# Charge and Apolar Contact on a Helical Surface of Phage Recombination Protein Bet

The target is phage recombination protein Bet, from Clostridia.

Target sequence: MALKTITVKEVLLIAAAELGLYDTVRSYIEEQNETGKEETEALLRCFNLVENEVALDYLPLYAEEVVETDTGSVYYSQLSRSAVRVVKVTDEWDNDAPFRLFPEYIKTQGGRLKIRYAYAPEKKGIADESDYLTQVSPRLFAYGVAAEYCLALGIFEDAAVWDKKYKDAITATYRAKPVRVIQSRRWV

Starting binder, the first baseline: MEEVIELARRLAEAGGRVSERMRNFAELVLRAYEEGDEEALRTYARLLRKYVSRENYPELYRFVFQ

Here is the predicted structure of the unmutated complex.
Amino acid sequence: MALKTITVKEVLLIAAAELGLYDTVRSYIEEQNETGKEETEALLRCFNLVENEVALDYLPLYAEEVVETDTGSVYYSQLSRSAVRVVKVTDEWDNDAPFRLFPEYIKTQGGRLKIRYAYAPEKKGIADESDYLTQVSPRLFAYGVAAEYCLALGIFEDAAVWDKKYKDAITATYRAKPVRVIQSRRWV
Amino acid sequence: MEEVIELARRLAEAGGRVSERMRNFAELVLRAYEEGDEEALRTYARLLRKYVSRENYPELYRFVFQ
Repeated sequence: MALKTITVKEVLLIAAAELGLYDTVRSYIEEQNETGKEETEALLRCFNLVENEVALDYLPLYAEEVVETDTGSVYYSQLSRSAVRVVKVTDEWDNDAPFRLFPEYIKTQGGRLKIRYAYAPEKKGIADESDYLTQVSPRLFAYGVAAEYCLALGIFEDAAVWDKKYKDAITATYRAKPVRVIQSRRWV
Repeated sequence: MEEVIELARRLAEAGGRVSERMRNFAELVLRAYEEGDEEALRTYARLLRKYVSRENYPELYRFVFQ
């Protein structure tokens, strides 16, 4: 089975259904009916808050990136994504390189290095895909979106109900065994 | 947790310096604490932190949690 990303559209529609807004949000997304614009854009803002929270606090997203440095200083601004935690630095022979973290840069050795790091996802629009694969439930994000939406409206008891479901879904995801996919090493 | 309870106390006592909605939310946190409802307290405390951090009251949040 091929792995797929979660679409932002799918999450918003699930959240809208849970909030009693399904027809309004669907007609905006699929039929360009401007009546639902305000609600849909609010849900989109909530999605972006939730995706960022999940990436920072619960289910990290990882990237690997090759950089070159003469001085052994690798600035976080040099990385293509917003690094939140450096996991590993390796040299061009795949040996671990020691490193230390400073406020604006990684101090390591000179040369061509591969940096593995956890990152914060980019802001998404309605037509975009989440950085997460479908192995993470779209309902996890939908419950988080519903909680954020209710919180923003000051409906605190409803927000608490959705937040409980969101946290339970995160816990359920932690119980799933990590699946390591061994990449093919075929060359042409 | 102690820091969120202290935040809630300050917000509940802030009078007109904060919104009625914020004071009411702070009272929910304090009620859960006083009644020993640890599940409700955990949930409301987490949500109070988020609500404050959404730029409604950043100076008060920064003061209590820094």

Every structure here is a model, and every verdict on binding comes from a computed estimate of the interface, not from an experiment.

## Leucine 47 and the face of helix 3

The first variant carried one substitution, leucine 47 to lysine. Leu47 sat on the binder's helix 3 and lay against the target's Leu151, Ala159, Ala160 and Asp163. Here is the call for leucine 47 to lysine: predicted binding was down, and the baseline stayed as it was. The model gave no reliable placement for the lysine, so its new contacts cannot be read. A plausible reason is that a charged side chain suited this largely apolar patch poorly.

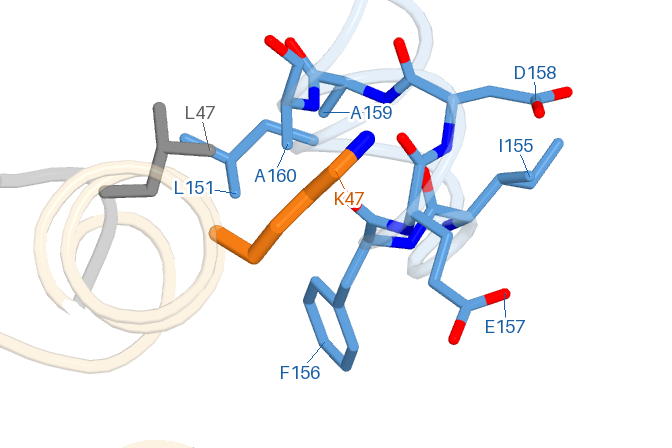
Leucine 47 to lysine, laid onto the earlier design's pose, with the old side chain in gray, the new one in orange and target residues including Leu151, Ala159 and Ala160 in blue. Here and below, any dashes link polar atoms that lie close in one sampled model; the description keeps to bonds found in a majority of the models.

The next variant made four substitutions on the same helix: glutamate 39 to leucine, tyrosine 44 to phenylalanine, tyrosine 51 to phenylalanine and arginine 54 to lysine. In the baseline, Glu39 formed a salt bridge with the target's Lys164, and Arg54 formed one with its Glu148. Tyr51 packed against Leu151 and Phe156, while Tyr44 made only slight contact with Phe156, Glu157 and Ala160. With these four changes made, the binder was predicted to bind the target worse, and none was kept. The variant's pose was too uncertain to show what replaced the old contacts. Loss of the negative charge facing Lys164 may have contributed, but the four effects cannot be separated.

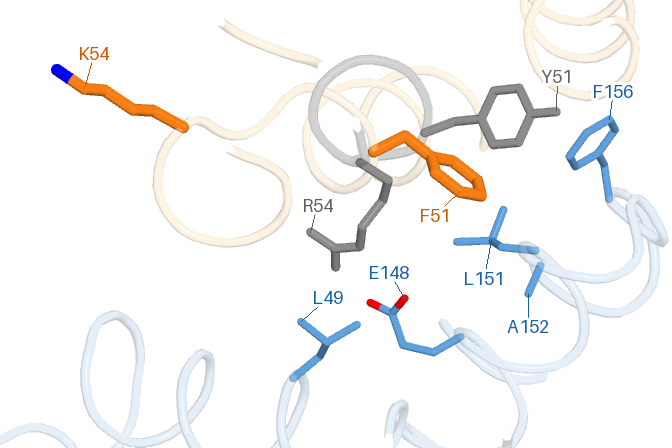
Tyrosine 51 to phenylalanine and arginine 54 to lysine, near the target's Glu148, Leu151 and Phe156.

## Helix 2 beside the Gly154 loop

Asparagine 24 to arginine came next, alone. Asn24, on helix 2, had no steady contact with the target. The complex between the target and this variant was predicted to be as tight as the baseline's, and the substitution was not carried forward. Arg24 made no steady contact either, which fits the unchanged prediction.

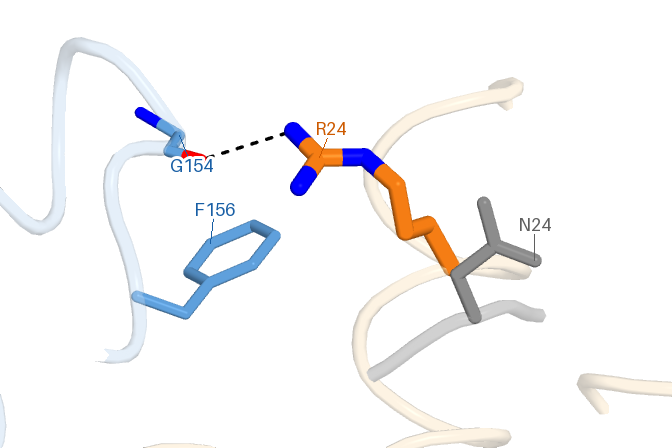
Asparagine 24 to arginine, near the target's Gly154 and Phe156.

Another variant paired arginine 21 to valine with leucine 47 to phenylalanine. Arg21, on helix 2, packed against the target's Gly154 and Phe156; Leu47 still held its patch around Leu151, Ala159, Ala160 and Asp163. The annotation for the pair read "probably a worse binder", again a prediction, and the baseline was unchanged. Neither new side chain had a dependable modelled position. Phenylalanine is bulkier than leucine and may have fitted the patch less well, but the loss of Arg21 could equally have been responsible.

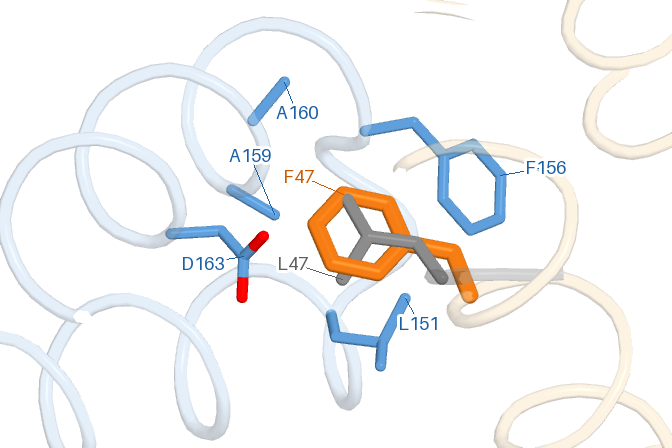
Leucine 47 to phenylalanine, near the target's Leu151, Phe156, Ala159, Ala160 and Asp163.

## Position 40 and the surrounding polar contacts

Alanine 40 to leucine was tested by itself. Ala40, on helix 3, had no steady target contact. Against the target, the variant was predicted to perform better than the baseline, and it became the new baseline. Leu40 only grazed the target's Ala160, while the unchanged Arg21 gained a hydrogen bond to the backbone of Leu153. The larger apolar side chain may have helped beside Ala160, though so light a contact hardly accounts for the whole gain.

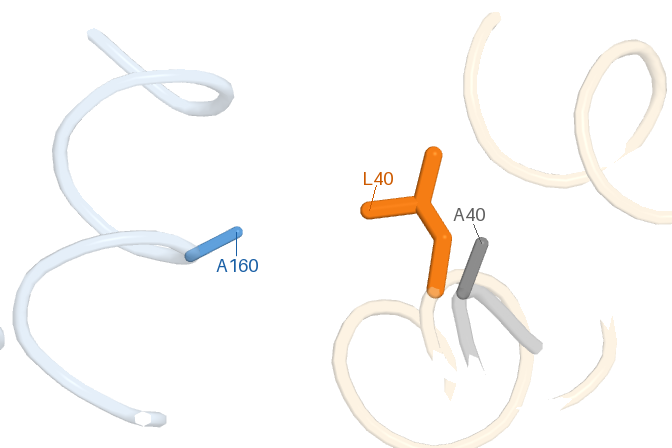
Alanine 40 to leucine, near the target's Ala160.

The following variant combined arginine 21 to asparagine, lysine 50 to glutamine, arginine 54 to tyrosine and phenylalanine 63 to leucine. Arg21 hydrogen-bonded to the backbone of the target's Ala152 and Leu153 and packed on Leu153 and Gly154. Lys50 formed salt bridges with Glu53 and Glu148 and packed on Leu151; Arg54 also paired with Glu148. Phe63, on helix 4, packed on the target's Ala42. Here is the call for the four together: predicted binding was far down, and all were dropped. No trustworthy new contacts could be read. Three positive charges had been removed from a site that includes target glutamates, a likely cost, although no single change can be blamed.

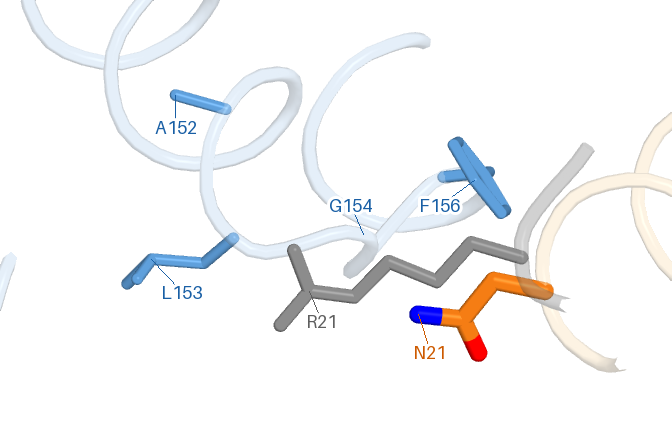
Arginine 21 to asparagine, near the target's Ala152, Leu153, Gly154 and Phe156.

Leucine 40 to tyrosine then revisited the position beside Ala160, where the baseline's leucine made its light contact. With tyrosine there, the binder was predicted to bind the target far worse, and leucine was retained. Tyr40 had no steady contact with the target. Its larger, more polar side chain probably suited the position less well than leucine, but the loss of one light contact does not explain so large a drop.

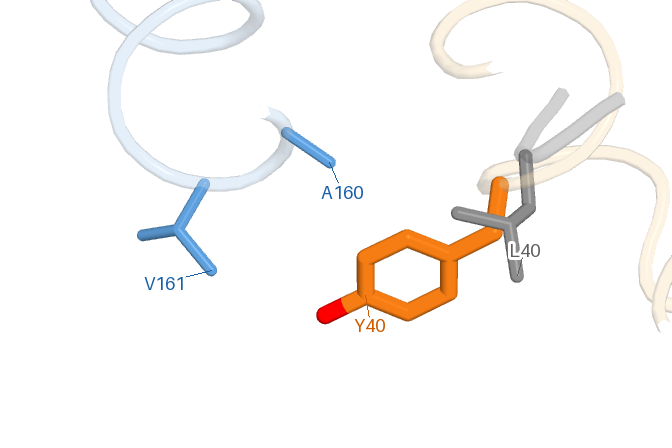
Leucine 40 to tyrosine, near the target's Ala160 and Val161.

## Arginine 46 and its acidic partners

This variant joined arginine 46 to glutamate with phenylalanine 63 to leucine. Arg46, on helix 3, formed salt bridges with the target's Glu53 and Asp163 and a hydrogen bond with Tyr58, despite lying near the like-charged Lys167. Phe63 packed on the target's Ala42. The complex between the target and this variant was predicted to be less tight than the baseline's, and neither substitution was adopted. Glu46 now faced Glu53 and Asp163 with the same charge, though it formed a salt bridge with Lys167. Leu63 had no steady contact, and the binder's modelled pose shifted. Repulsion at position 46 is a reasonable partial explanation.

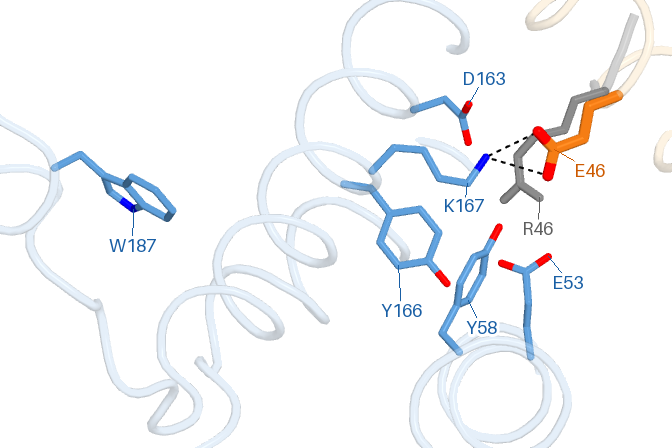
Arginine 46 to glutamate, near the target's Glu53, Tyr58, Asp163 and Lys167.

The next pair was arginine 46 to alanine and tyrosine 51 to histidine. Arg46 held the same acidic partners and Tyr58, while Tyr51 packed on the target's Leu151 and Phe156. The annotation read "probably a much worse binder", as a prediction, and the baseline stood. The new contacts could not be read with confidence. Alanine cannot supply the positive charge that paired with Glu53 and Asp163, but the histidine may also have contributed to the loss.

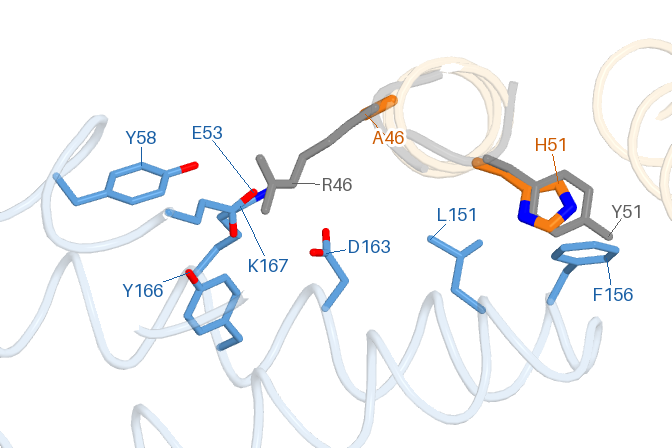
Arginine 46 to alanine and tyrosine 51 to histidine, near the target's Glu53, Leu151, Phe156 and Asp163.

## Helix 2 and the Phe156 surface

Asparagine 24 to arginine returned on the newer baseline, joined by tyrosine 61 to phenylalanine on helix 4. Neither original residue had a steady target contact. Against the target, this variant was predicted to perform better than the baseline, and both substitutions were carried forward. Arg24 now hydrogen-bonded to the backbone of Gly154 and packed on Phe156, whereas Phe61 touched nothing steadily. The new arginine contacts are the likelier source of the gain, but the pair was not separated.

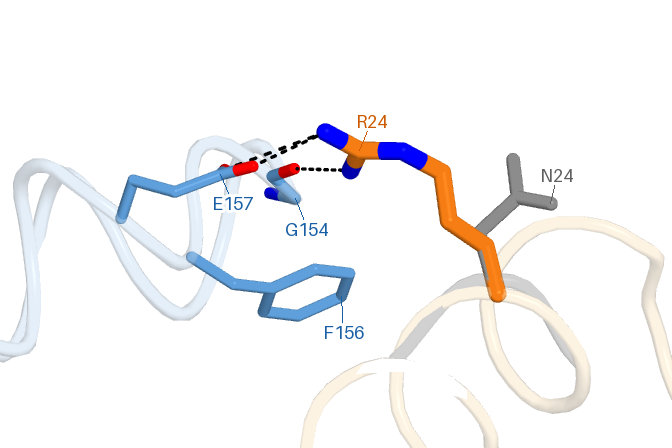
Asparagine 24 to arginine, near the target's Gly154, Phe156 and Glu157.

Phenylalanine 25 to leucine was tried alone. Phe25, on helix 2, packed on the target's Leu151 and Phe156. Here is the call for phenylalanine 25 to leucine: predicted binding was flat, and phenylalanine stayed in the baseline. Leu25 kept Phe156 but lost Leu151, while the binder's Tyr44 gained packing on Phe156. Leucine's apolar character probably preserved enough of the contact.

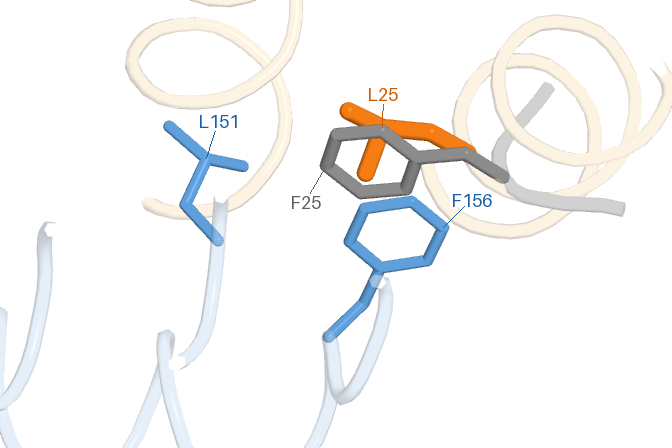
Phenylalanine 25 to leucine, near the target's Leu151 and Phe156.

A broader variant combined arginine 21 to serine, phenylalanine 25 to tyrosine, glutamate 39 to glutamine and arginine 46 to glutamate. The old residues supplied, in turn, hydrogen bonds to the backbone of Ala152 and Leu153, packing on Leu151 and Phe156, a salt bridge with Lys164, and salt bridges with Glu53 and Asp163. With all four changes, the binder was predicted to bind the target far worse, and none was retained. Ser21 only skimmed Gly154, and Gln39 had no steady contact. Tyr25 did gain hydrogen bonds to the backbone of Leu151 and Gly154, while Glu46 exchanged its acidic partners for Lys167. The lost charge pairs probably outweighed the gains.

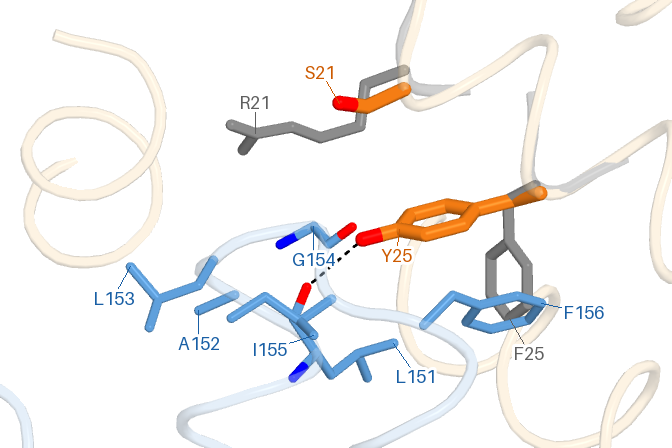
Phenylalanine 25 to tyrosine and arginine 21 to serine, near the target's Leu151, Leu153, Gly154 and Phe156.

Arginine 21 to valine was next paired with leucine 28 to methionine. Arg21 made its backbone hydrogen bonds to Ala152 and Leu153, and Leu28, also on helix 2, packed on the target's Phe156 and Glu157. The complex with this variant was predicted to be far less tight than the baseline's, which was left unchanged. Val21 packed on Phe156, and Met28 kept both of leucine's contacts. Valine's inability to hydrogen-bond through its side chain is the likelier cause, though methionine's share remains unknown.

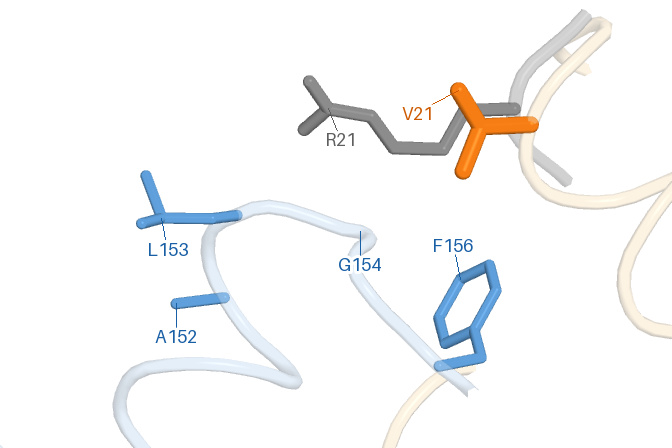
Arginine 21 to valine, near the target's Ala152, Leu153, Gly154 and Phe156.

## Position 28 and the neighbouring aromatic residues

The next variant combined leucine 28 to isoleucine with leucine 40 to alanine. Leu28 packed on Phe156 and Glu157, and Leu40 lightly touched Ala160. The annotation read "probably a much worse binder", once more a prediction, and both leucines remained. Ile28 kept Phe156 but not Glu157, and Ala40 had no steady contact. Lost apolar contact may have contributed, but these modest changes do not fully explain the large drop.

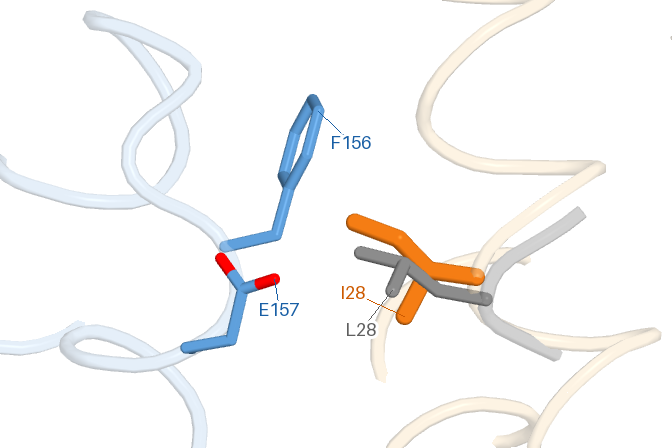
Leucine 28 to isoleucine, near the target's Phe156 and Glu157.

Four substitutions followed together: leucine 28 to lysine, leucine 48 to phenylalanine, serine 53 to proline and asparagine 56 to glycine. Leu28 packed on Phe156 and Glu157; the other three, two on helix 3 and one in a loop, had no steady target contact. Against the target, this variant was predicted to perform better than the baseline, and all four changes were carried forward. Lys28 still packed on Phe156 and formed a salt bridge with Glu157. That pairing of opposite charges probably helped, but the contacts cannot show what the other three contributed.

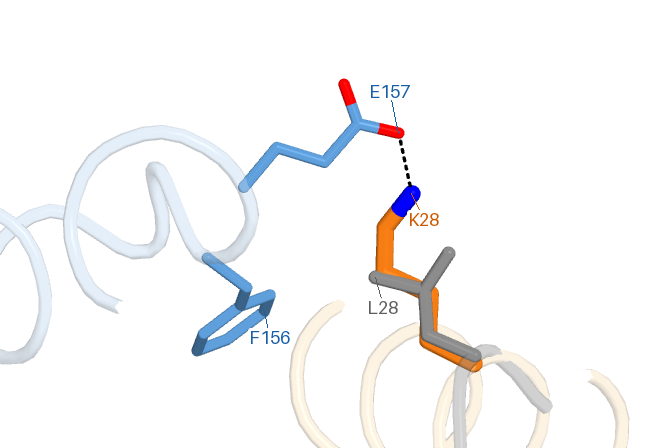
Leucine 28 to lysine, near the target's Phe156 and Glu157.

Finally, phenylalanine 25 to leucine was combined with tyrosine 51 to phenylalanine. Both original residues packed on the target's Leu151 and Phe156. Here is the call for the pair: predicted binding was flat, and the baseline was kept. Leu25 retained only Phe156, while Phe51 retained both contacts. The preserved apolar packing probably explains the tolerance.

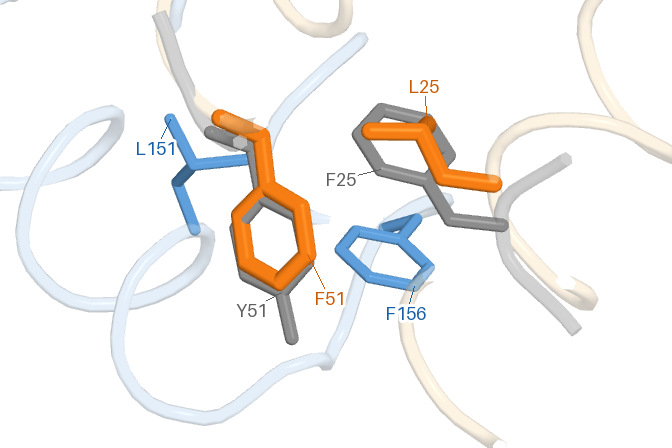
Tyrosine 51 to phenylalanine and phenylalanine 25 to leucine, near the target's Leu151 and Phe156.

## The assembled interface

The overall best was the variant that introduced Lys28, Phe48, Pro53 and Gly56, on top of the earlier Arg24, Leu40 and Phe61. It was predicted to bind far better than the starting design.

Final binder: MEEVIELARRLAEAGGRVSERMRRFAEKVLRAYEEGDEELLRTYARLFRKYVPREGYPELFRFVFQ

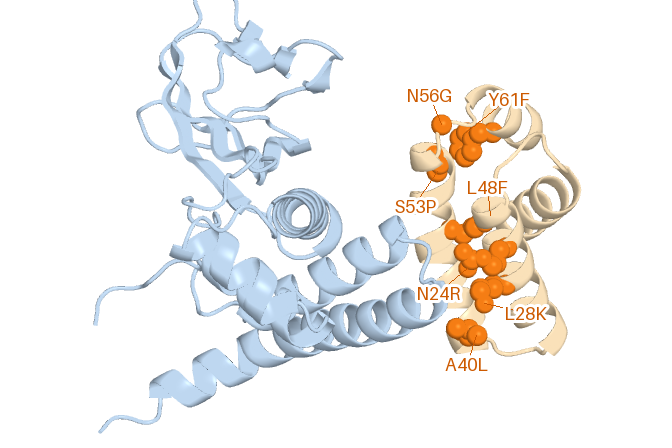
The whole final complex, with the target in pale blue, the binder in pale orange and the side chains that differ from the start as orange spheres.

## What this target wants from a binder

The predictions favor an apolar center ringed by matched charges. Position 47 favors leucine against Leu151, Ala159 and Ala160: lysine alone was worse, and phenylalanine was worse in a pair. Positions 25 and 51 need apolar surface for Leu151 and Phe156, but leucine at 25 and phenylalanine at 51 appear tolerable. Position 40 favors leucine; tyrosine should be avoided there.

Around that center, arginine at 46 suits Glu53 and Asp163, and glutamate or alanine is best avoided. Arginine at 21 suits the backbone around Ala152 and Leu153; valine, asparagine and serine all appeared in weaker predicted binders. Those replacements were always tested in combination, so the evidence is suggestive. The same caution applies to keeping Glu39 opposite Lys164, and Lys50 and Arg54 near Glu148.

Arginine at 24 and lysine at 28 look favorable beside Gly154, Phe156 and Glu157, though each entered the best design with other changes. Arginine 24 alone made no difference in the starting design, a reminder that a substitution's predicted value can depend on its background.